The target is a putative pterin-4-alpha-carbinolamine dehydratase from the bacterium Pseudohongiella nitratireducens; the sequence shown may be one domain of it. Enzymes of this family help recycle a pterin cofactor.

Target sequence: MSEEPAKSELLAAQSCQPCRRDSKPLNQKELPAWLEKLPDWLVTHHEGVPRLQREFPFEDFTQGVAFADQLAALADENDHHPELLISWGCVSVRWWTHSINGLHANDFIMAAKTDLLFAS

The site is built mostly from helices. They supply greasy side chains such as Phe67, Leu74, Leu116 and Leu117, small alanines at positions 12, 13 and 66, and two acidic residues, Glu9 and Glu77. Loops add Pro5, Ser15, Phe58, and the chain end at Ala119 and Ser120.

The binder is a nanobody, a single antibody domain that grips mainly through three loops, CDR1, CDR2 and CDR3. Its residues are numbered sequentially along the chain shown, not by an antibody scheme.

Starting binder sequence: QVQLQESGGGLVQPGGSLRLSCAASGSIRRVFPMGWYRQAPGKQREQVATINLIGIPRYADSVKGRFTISRDNAKNTVYLQMNSLKPEDTAVYYCNARALTISGGFENSWGQGTQVTVSS

Co-folded model of the target and the binder:
């Protein structure tokens, strides 16, 4: 007995692709289709660079550290790594691709995988 | 392909206890949330308890304080300790797991169910 996966789950199943330095970042016209698959994520800008960001709430600091630890293992497995800010009761996760100074399909794939760690 | 095998159901008197187990096996890369759902005759299937990969549980209001969910990540196994059972807990209990497979797919898999009957 199986049910159809959600769009975010289908995205999470994809493999990260090698990102060449000459790859173009996703442009503003492309982002809405990707964001539709990830309703809890927003594009924010930091020093002019777009980042795919979500805040994850937790009951205490130790839960956040445990979440970050699992996410680190997932990032190493996929050879694509986020920025993490661990605060009391919250972990802020930012995905972006440094080599192209912007967003790549890999960032959305990893965001979808990040959601699975938190999912109930 | 992910297979889920439930065990531990049965007939018990009100106030009694049962412990359900469910092991996930097959072509598994990583199992994310696992949980228990139940369906009584004539009713829709409802969530009983879930637990994510980092160990944070969620419970239906009707079972809080009586049921405890736990998981063993090394064995891809989830447990439900059911105490202070009531006639309204009578249902078929289904195990659920959401997993990435070795083939690069995503599965939302269900067990075949185990009957729990609470009757004097």
């Amino acid at each position: 007995m199986s049910e159809e996966p959600a769009k975010s789950e289908l995205l999470a199943a994809q493999s990260c692709q090698p990102c060449r330095r000459d790859s173009k970042p996703l442009n503003q016209k492309e982002l809405p289709a990707w964001l539709e698959k990830l309703p809890d994520w927003l594009v924010t800008h930091h020093e002019g660079v777009p980042r795919l960001q979500r805040e994850f709430p937790f009951e205490d600091f130790t839960q956040g550290v445990a979440f970050a630890d699992q996410l680190a293992a997932l990032a190493d497995e996929n050879d694509h790594h986020p920025e993490l800010l661990i605060s009391w009761g919250c972990v802020s996760v930012r995905w972006w691709t440094h080599s192209i100074n912007g967003l790549h399909a890999n960032d959305f794939i990893m965001a979808a995988k990040t959601d699975l760690l938190f999912a109930s | 392909q992910v297979q889920l095998q439930e065990s531990g159901g049965g007939l018990v008197q009100p106030g009694g206890s049962l412990r359900l187990s469910c092991a996930a096996s097959g072509s598994i890369r990583r199992v994310f949330p696992m949980g228990w759902y139940r369906q009584a005759p004539g009713k829709q299937r409802e969530q009983v308890a879930t637990i994510n990969l980092i160990g944070i549980p969620r419970y239906a209001d009707s079972v809080k304080g009586r049921f405890t969910i736990s998981r063993d990540n090394a064995k891809n196994t989830v447990y439900l300790q059911m105490n202070s059972l009531k006639p309204e807990d009578t249902a078929v209990y289904y195990c659920n797991a959401r997993a990435l497979t070795i083939s690069g797919g995503f599965e939302n898999s269900w067990g075949q169910g185990t009957q729990v009957t609470v009757s004097s």

None of these proteins was made or tested: every structure and every binding effect described here is a prediction. Each mutant was compared with the parent, meaning the best design so far, and replaced it only if predicted to bind better. The starting binder was the first parent.

The first mutant carried F32Y, a swap in CDR1. It was predicted to bind far more weakly, so Phe32 stayed. In the parent, Phe32 lay against the target's Leu116 and Leu117, and Tyr32 was modelled against the same two leucines. The contacts therefore don't explain the large loss.

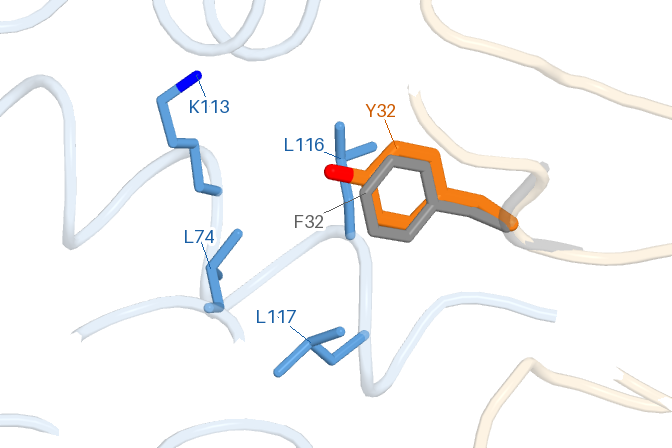
F32Y in close-up, with the old side chain gray, the new one orange and the target's residues blue, including Leu116 and Leu117. These views use one predicted model apiece and draw its polar contacts as dashes; the text goes by what most predictions agree on, which may be fewer bonds.

Next came I54H in CDR2 together with F106N in CDR3. The pair was predicted to bind far worse, and the parent was kept. Ile54 had nestled among the target's Phe58, Phe67 and Gln70, while Phe106 had covered Pro5, Glu9 and Leu116. With both swaps, no reliable placement on the target was found. Replacing two greasy side chains with polar ones probably cost favorable packing, but the mutant can't say which swap mattered more.

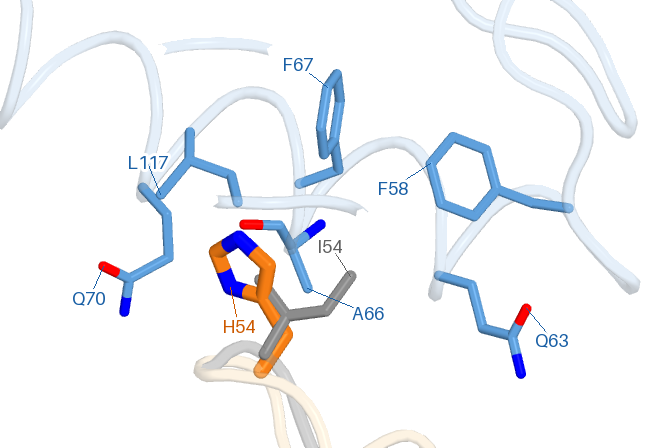
I54H laid onto the parent's pose, near the target's Phe58, Phe67 and Gln70.

Another mutant combined F32Y with L100I, the latter in CDR3. Its modelled interaction got stronger, and it became the new parent, carrying Tyr32 and Ile100. Tyr32 again rested on the target's Leu116 and Leu117. Leu100 had touched Ala13, whereas Ile100 also reached Ala12 and Leu116. Since F32Y alone had fared so badly, L100I seems to have made the difference alongside Tyr32, perhaps through this wider greasy contact. L100I was never tried with Phe32.

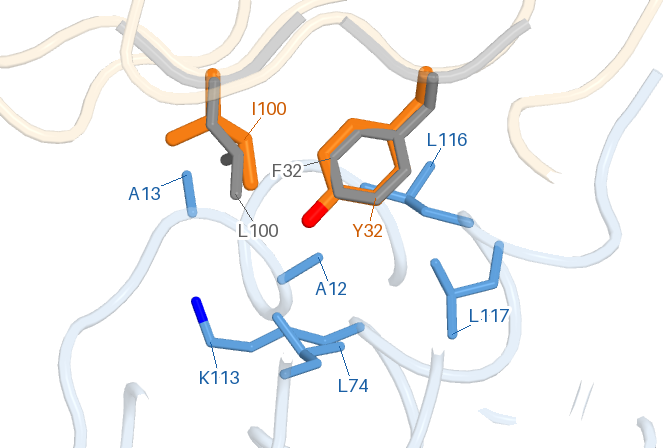
L100I and F32Y, with the target's Ala12, Ala13, Leu116 and Leu117.

The following mutant had G105T, also in CDR3. It was predicted to bind far more weakly, and the swap was dropped. Gly105 made only slight contact with the target's Ala13, and the model with Thr105 gave no dependable pose. Glycine has no side chain, so the likeliest problem is the added bulk.

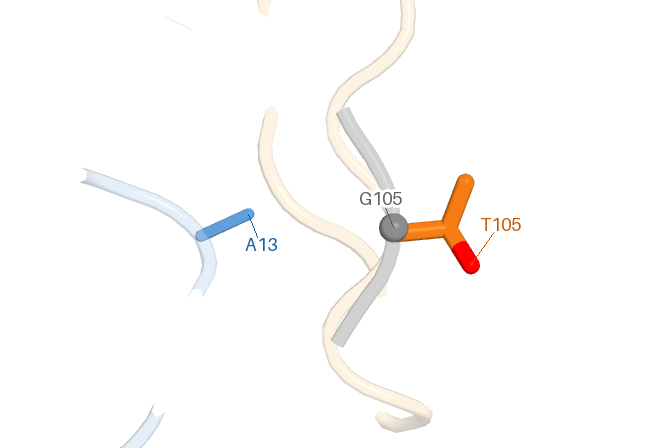
G105T laid onto the parent's pose, beside the target's Ala13.

R30W in CDR1 and L53K in CDR2 were then tried together. The modelled interaction became much weaker, and neither swap was carried forward. Arg30 had formed a salt bridge with the target's Glu77, and Leu53 had grazed Gln70 and Leu117. The mutant could not be placed with confidence. Tryptophan has no charge to offer Glu77, which may be part of the trouble, but the two swaps' shares can't be separated.

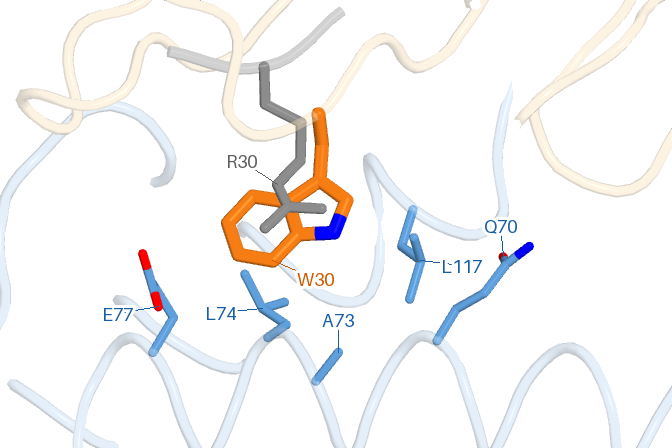
R30W, with the target's Gln70, Leu74, Glu77 and Leu117 among the residues drawn.

Position 105 was tested again with G105Y. This mutant, too, was predicted to bind far worse, and Gly105 remained. Its faint contact with the target's Ala13 gave way to a model without a trustworthy pose. Tyrosine is much larger than glycine, so crowding is again a reasonable inference.

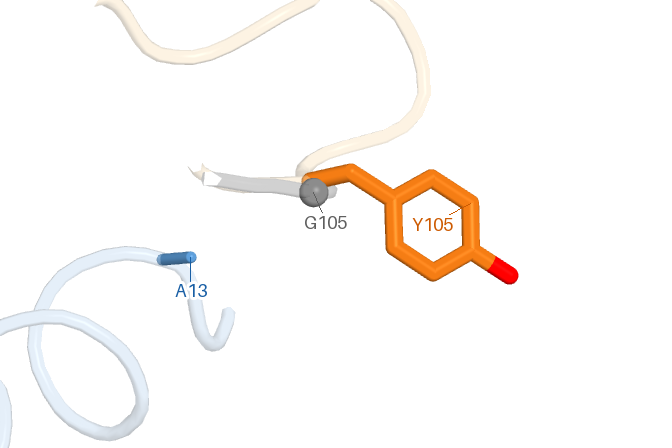
G105Y laid onto the parent's pose, beside the target's Ala13.

Another double mutant paired R30S in CDR1 with R58F in CDR2. It was predicted to bind far more weakly, leaving the parent unchanged. Arg30 had its salt bridge with the target's Glu77, while Arg58 only brushed Ser120. Neither replacement could be located reliably at the interface. Serine can't supply the lost positive charge, a plausible contributor, though R58F was never tested apart from it.

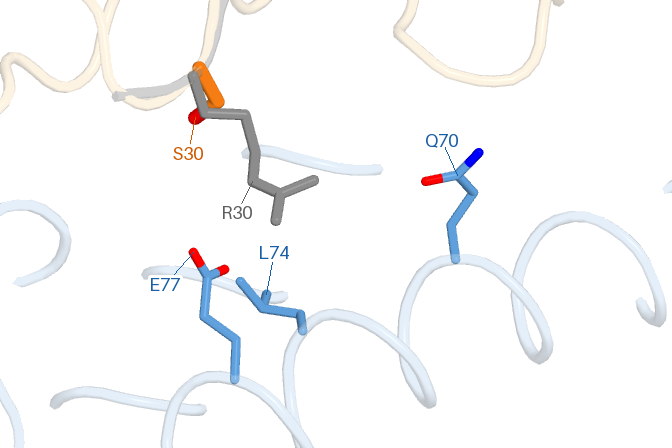
R30S laid onto the parent's pose, near the target's Gln70, Leu74 and Glu77.

I56N changed a single CDR2 residue. The mutant was predicted to bind far worse and was set aside. Ile56 had packed against the target's Phe58 and Gln63; with Asn56, the modelled complex was no longer dependable. A polar side chain is probably a poor substitute for a greasy one beside Phe58.

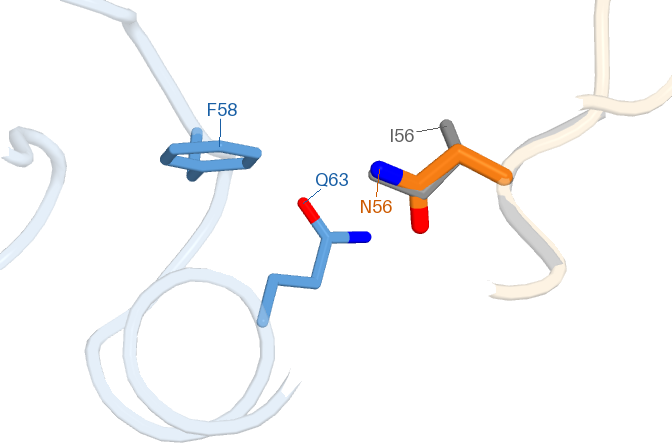
I56N laid onto the parent's pose, with the target's Phe58 and Gln63.

In CDR3, R98G was tried next. The modelled interaction weakened greatly, so Arg98 was retained. Its side chain had formed a salt bridge with the target's Glu9 and a hydrogen bond to the backbone of Ser120. Glycine has no side chain with which to make either, which likely explains why no firm pose emerged.

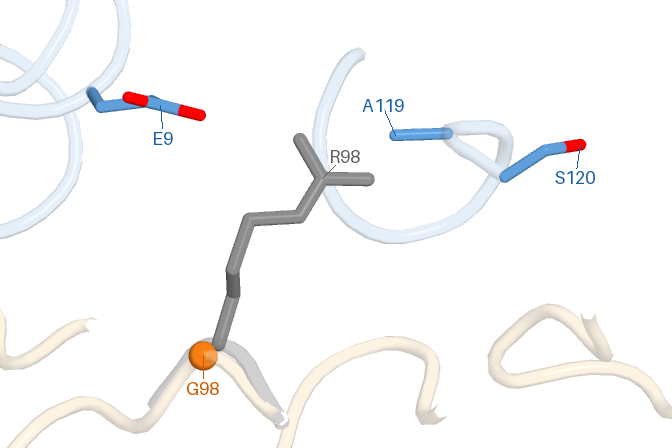
R98G laid onto the parent's pose, with the target's Glu9, Ala119 and Ser120.

R30N returned to CDR1, this time as a lone swap. It was predicted to bind more weakly, a plain loss rather than a collapse, and Arg30 stayed. Where Arg30 had a salt bridge with the target's Glu77, Asn30 made only marginal contact with it. Asparagine is polar but uncharged, so the missing charge pair is the likely cause.

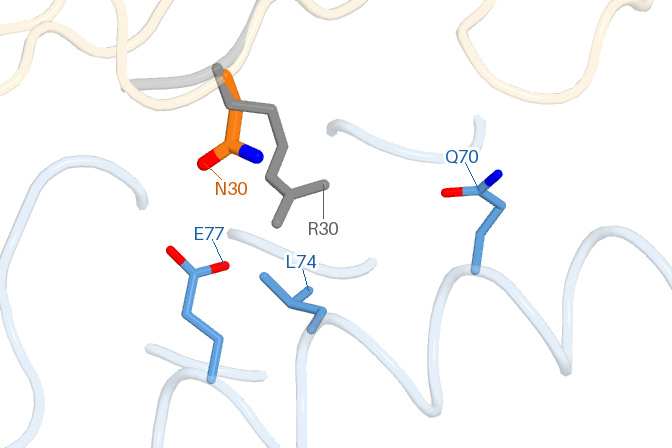
R30N, with the target's Gln70, Leu74 and Glu77.

G105E put an acidic side chain at position 105 in CDR3. The mutant was predicted to bind far worse, and glycine was kept. Gly105 had barely met the target's Ala13, and Glu105 left the model without a reliable pose. Threonine, tyrosine and glutamate differ in chemistry but are all bigger than glycine, which points to size as the shared difficulty.

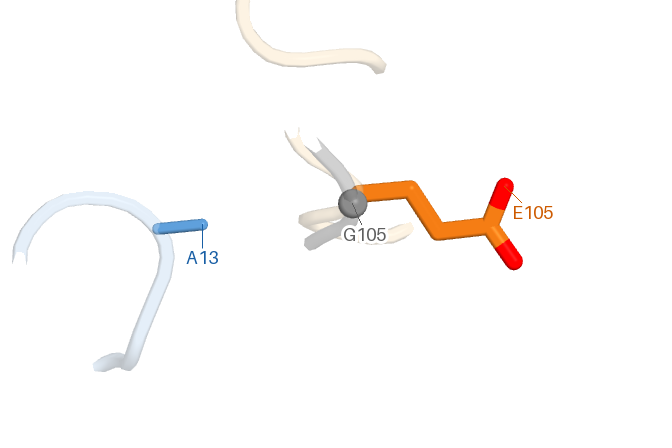
G105E laid onto the parent's pose, beside the target's Ala13.

The neighboring CDR3 residue was changed by G104N. This mutant was predicted to bind more tightly and became the parent. Gly104 had made only light contact with the target's Ala13; Asn104 formed a hydrogen bond with Ser15. That new polar contact may account for the gain.

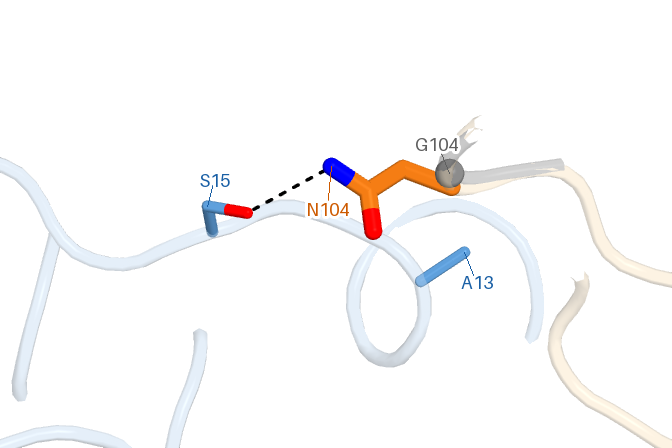
G104N, with the target's Ala13 and Ser15.

Y32E then altered the tyrosine in CDR1. It was predicted to bind far more weakly, so the parent kept Tyr32. Tyr32 had lain against the target's Leu116 and Leu117, but Glu32 had no convincing modelled position. A negative charge is probably unwelcome beside two greasy leucines.

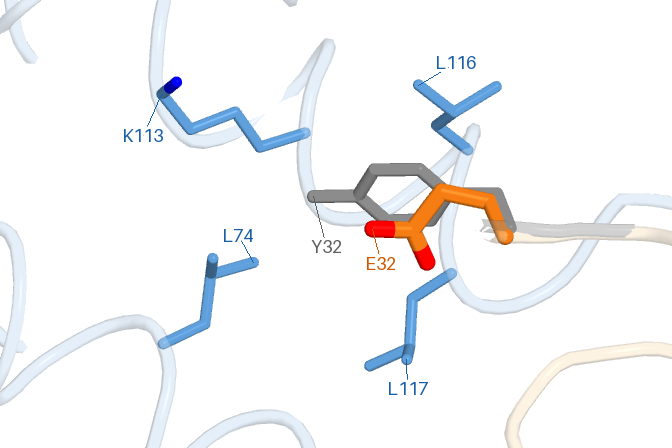
Y32E laid onto the parent's pose, with the target's Leu74, Lys113, Leu116 and Leu117.

P33V in CDR1 and L53M in CDR2 were tested as a pair. The mutant was predicted to bind far worse, and both swaps were discarded. Pro33 had covered the target's Ala119 and Ser120, while Val33 kept only Ala119. Met53 stayed on Leu117, as Leu53 had. Elsewhere, binder residue Asn52 gained a hydrogen bond to the backbone of Ala119, and Ile100 lost Ala12. These modest shifts don't clearly explain so large a drop, nor do they show which swap was responsible.

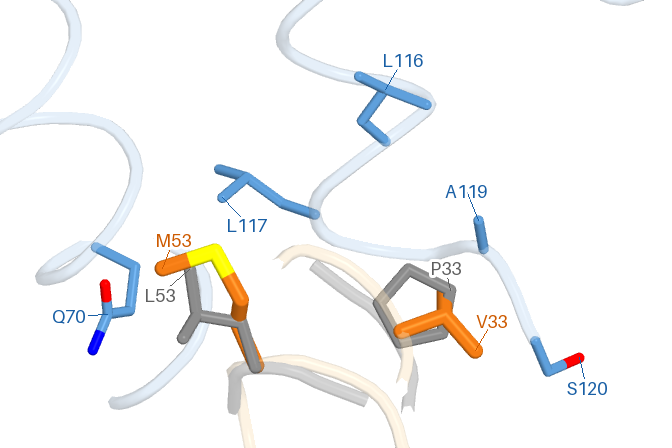
P33V and L53M, with the target's Leu117, Ala119 and Ser120 among the residues drawn.

N104M revisited the CDR3 asparagine. The modelled interaction became far weaker, and Asn104 was kept. Its hydrogen bond with the target's Ser15 had no replacement in a trustworthy pose. Losing that bond may not be the whole story, because Gly104 had managed without it; methionine's longer, greasy side chain may itself suit this spot poorly.

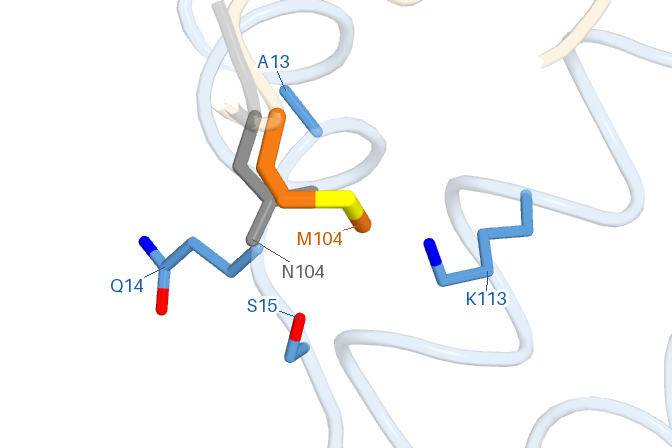
N104M laid onto the parent's pose, with the target's Ala13, Gln14, Ser15 and Lys113.

I100Y changed another CDR3 position. It was predicted to bind far more weakly, and Ile100 remained in the parent. The isoleucine had packed against the target's Ala12, Ala13 and Leu116, but Tyr100 yielded no dependable placement. The larger aromatic side chain may simply be too big here.

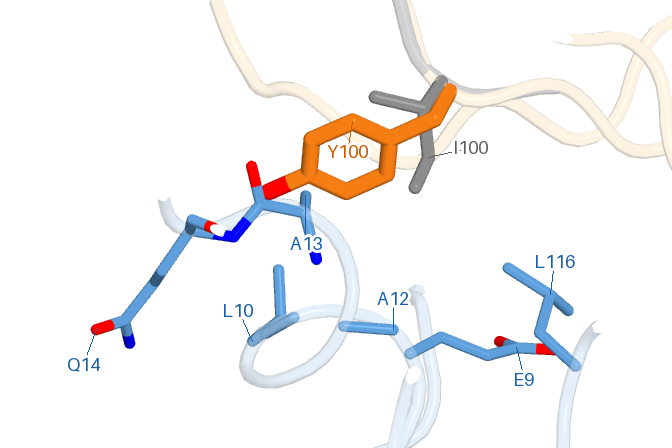
I100Y laid onto the parent's pose, near the target's Ala12, Ala13 and Leu116.

F106Y was tried in the same loop. It was predicted to bind about as well as the parent, which was therefore left unchanged. Tyr106 kept Phe106's contacts with the target's Pro5, Glu9 and Leu116 and added a hydrogen bond with Glu9. The retained aromatic packing fits the steady result; why the extra bond brought no predicted gain isn't clear from the contacts.

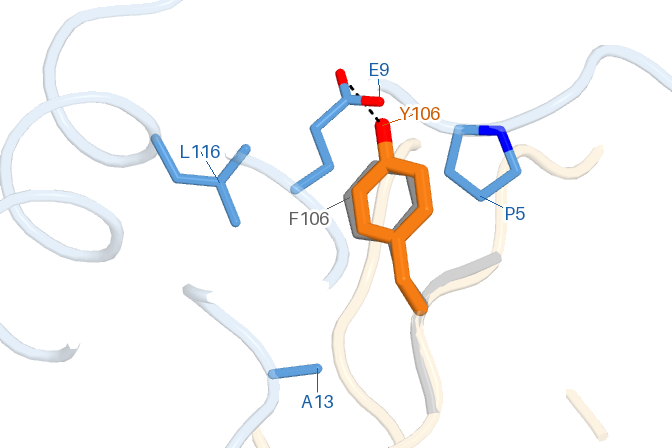
F106Y, with the target's Pro5, Glu9, Ala13 and Leu116.

I54P replaced the isoleucine in CDR2. The mutant was predicted to bind better and took over as the parent. Ile54 had been resting on the target's Ala66 and Phe67; Pro54 kept both and also touched Gln70 and Leu117. Proline is still nonpolar, so this broader packing may underlie the improvement.

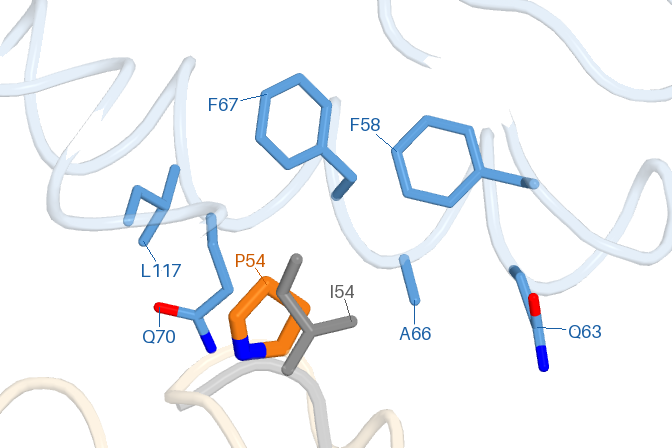
I54P, with the target's Ala66, Phe67, Gln70 and Leu117 among the residues drawn.

That mutant was the best design overall. It combines F32Y, L100I, G104N and I54P, and is predicted to bind much more tightly than the starting binder.

Final binder sequence: QVQLQESGGGLVQPGGSLRLSCAASGSIRRVYPMGWYRQAPGKQREQVATINLPGIPRYADSVKGRFTISRDNAKNTVYLQMNSLKPEDTAVYYCNARAITISNGFENSWGQGTQVTVSS

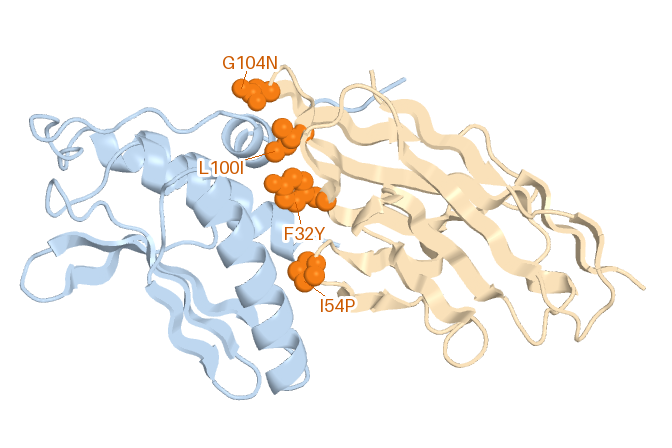
The whole final complex, with the target pale blue, the binder pale orange and the side chains that differ from the start shown as orange spheres.

Taken together, the predictions favor a binder that pairs positive charges with the target's two glutamates and lays compact, greasy side chains over the surfaces between and around them. Arginine is favored at position 30, facing Glu77: even the uncharged asparagine, tested alone, cost predicted affinity. Arginine is also favored at 98, where it meets Glu9 and the backbone of Ser120.

In CDR2, position 54 appears to want a compact nonpolar residue against Ala66 and Phe67, with proline preferred to isoleucine; histidine failed there, but only alongside another swap. Isoleucine at 56 suits Phe58 better than asparagine does. In CDR3, isoleucine at 100 fits the patch formed by Ala12, Ala13 and Leu116, where tyrosine looks too large. Position 106 accepts phenylalanine or tyrosine about equally. Asparagine at 104 is favored for its hydrogen bond with Ser15.

Position 32 calls for an aromatic residue against Leu116 and Leu117, and glutamate should be avoided. Whether tyrosine or phenylalanine is better there seems to depend on the rest of the design. Gly105 is best left alone, since every larger side chain tried there was predicted to be severely harmful. Pro33, Leu53 and Arg58 are safest kept for now, but they were changed only in combination, so their individual importance remains open.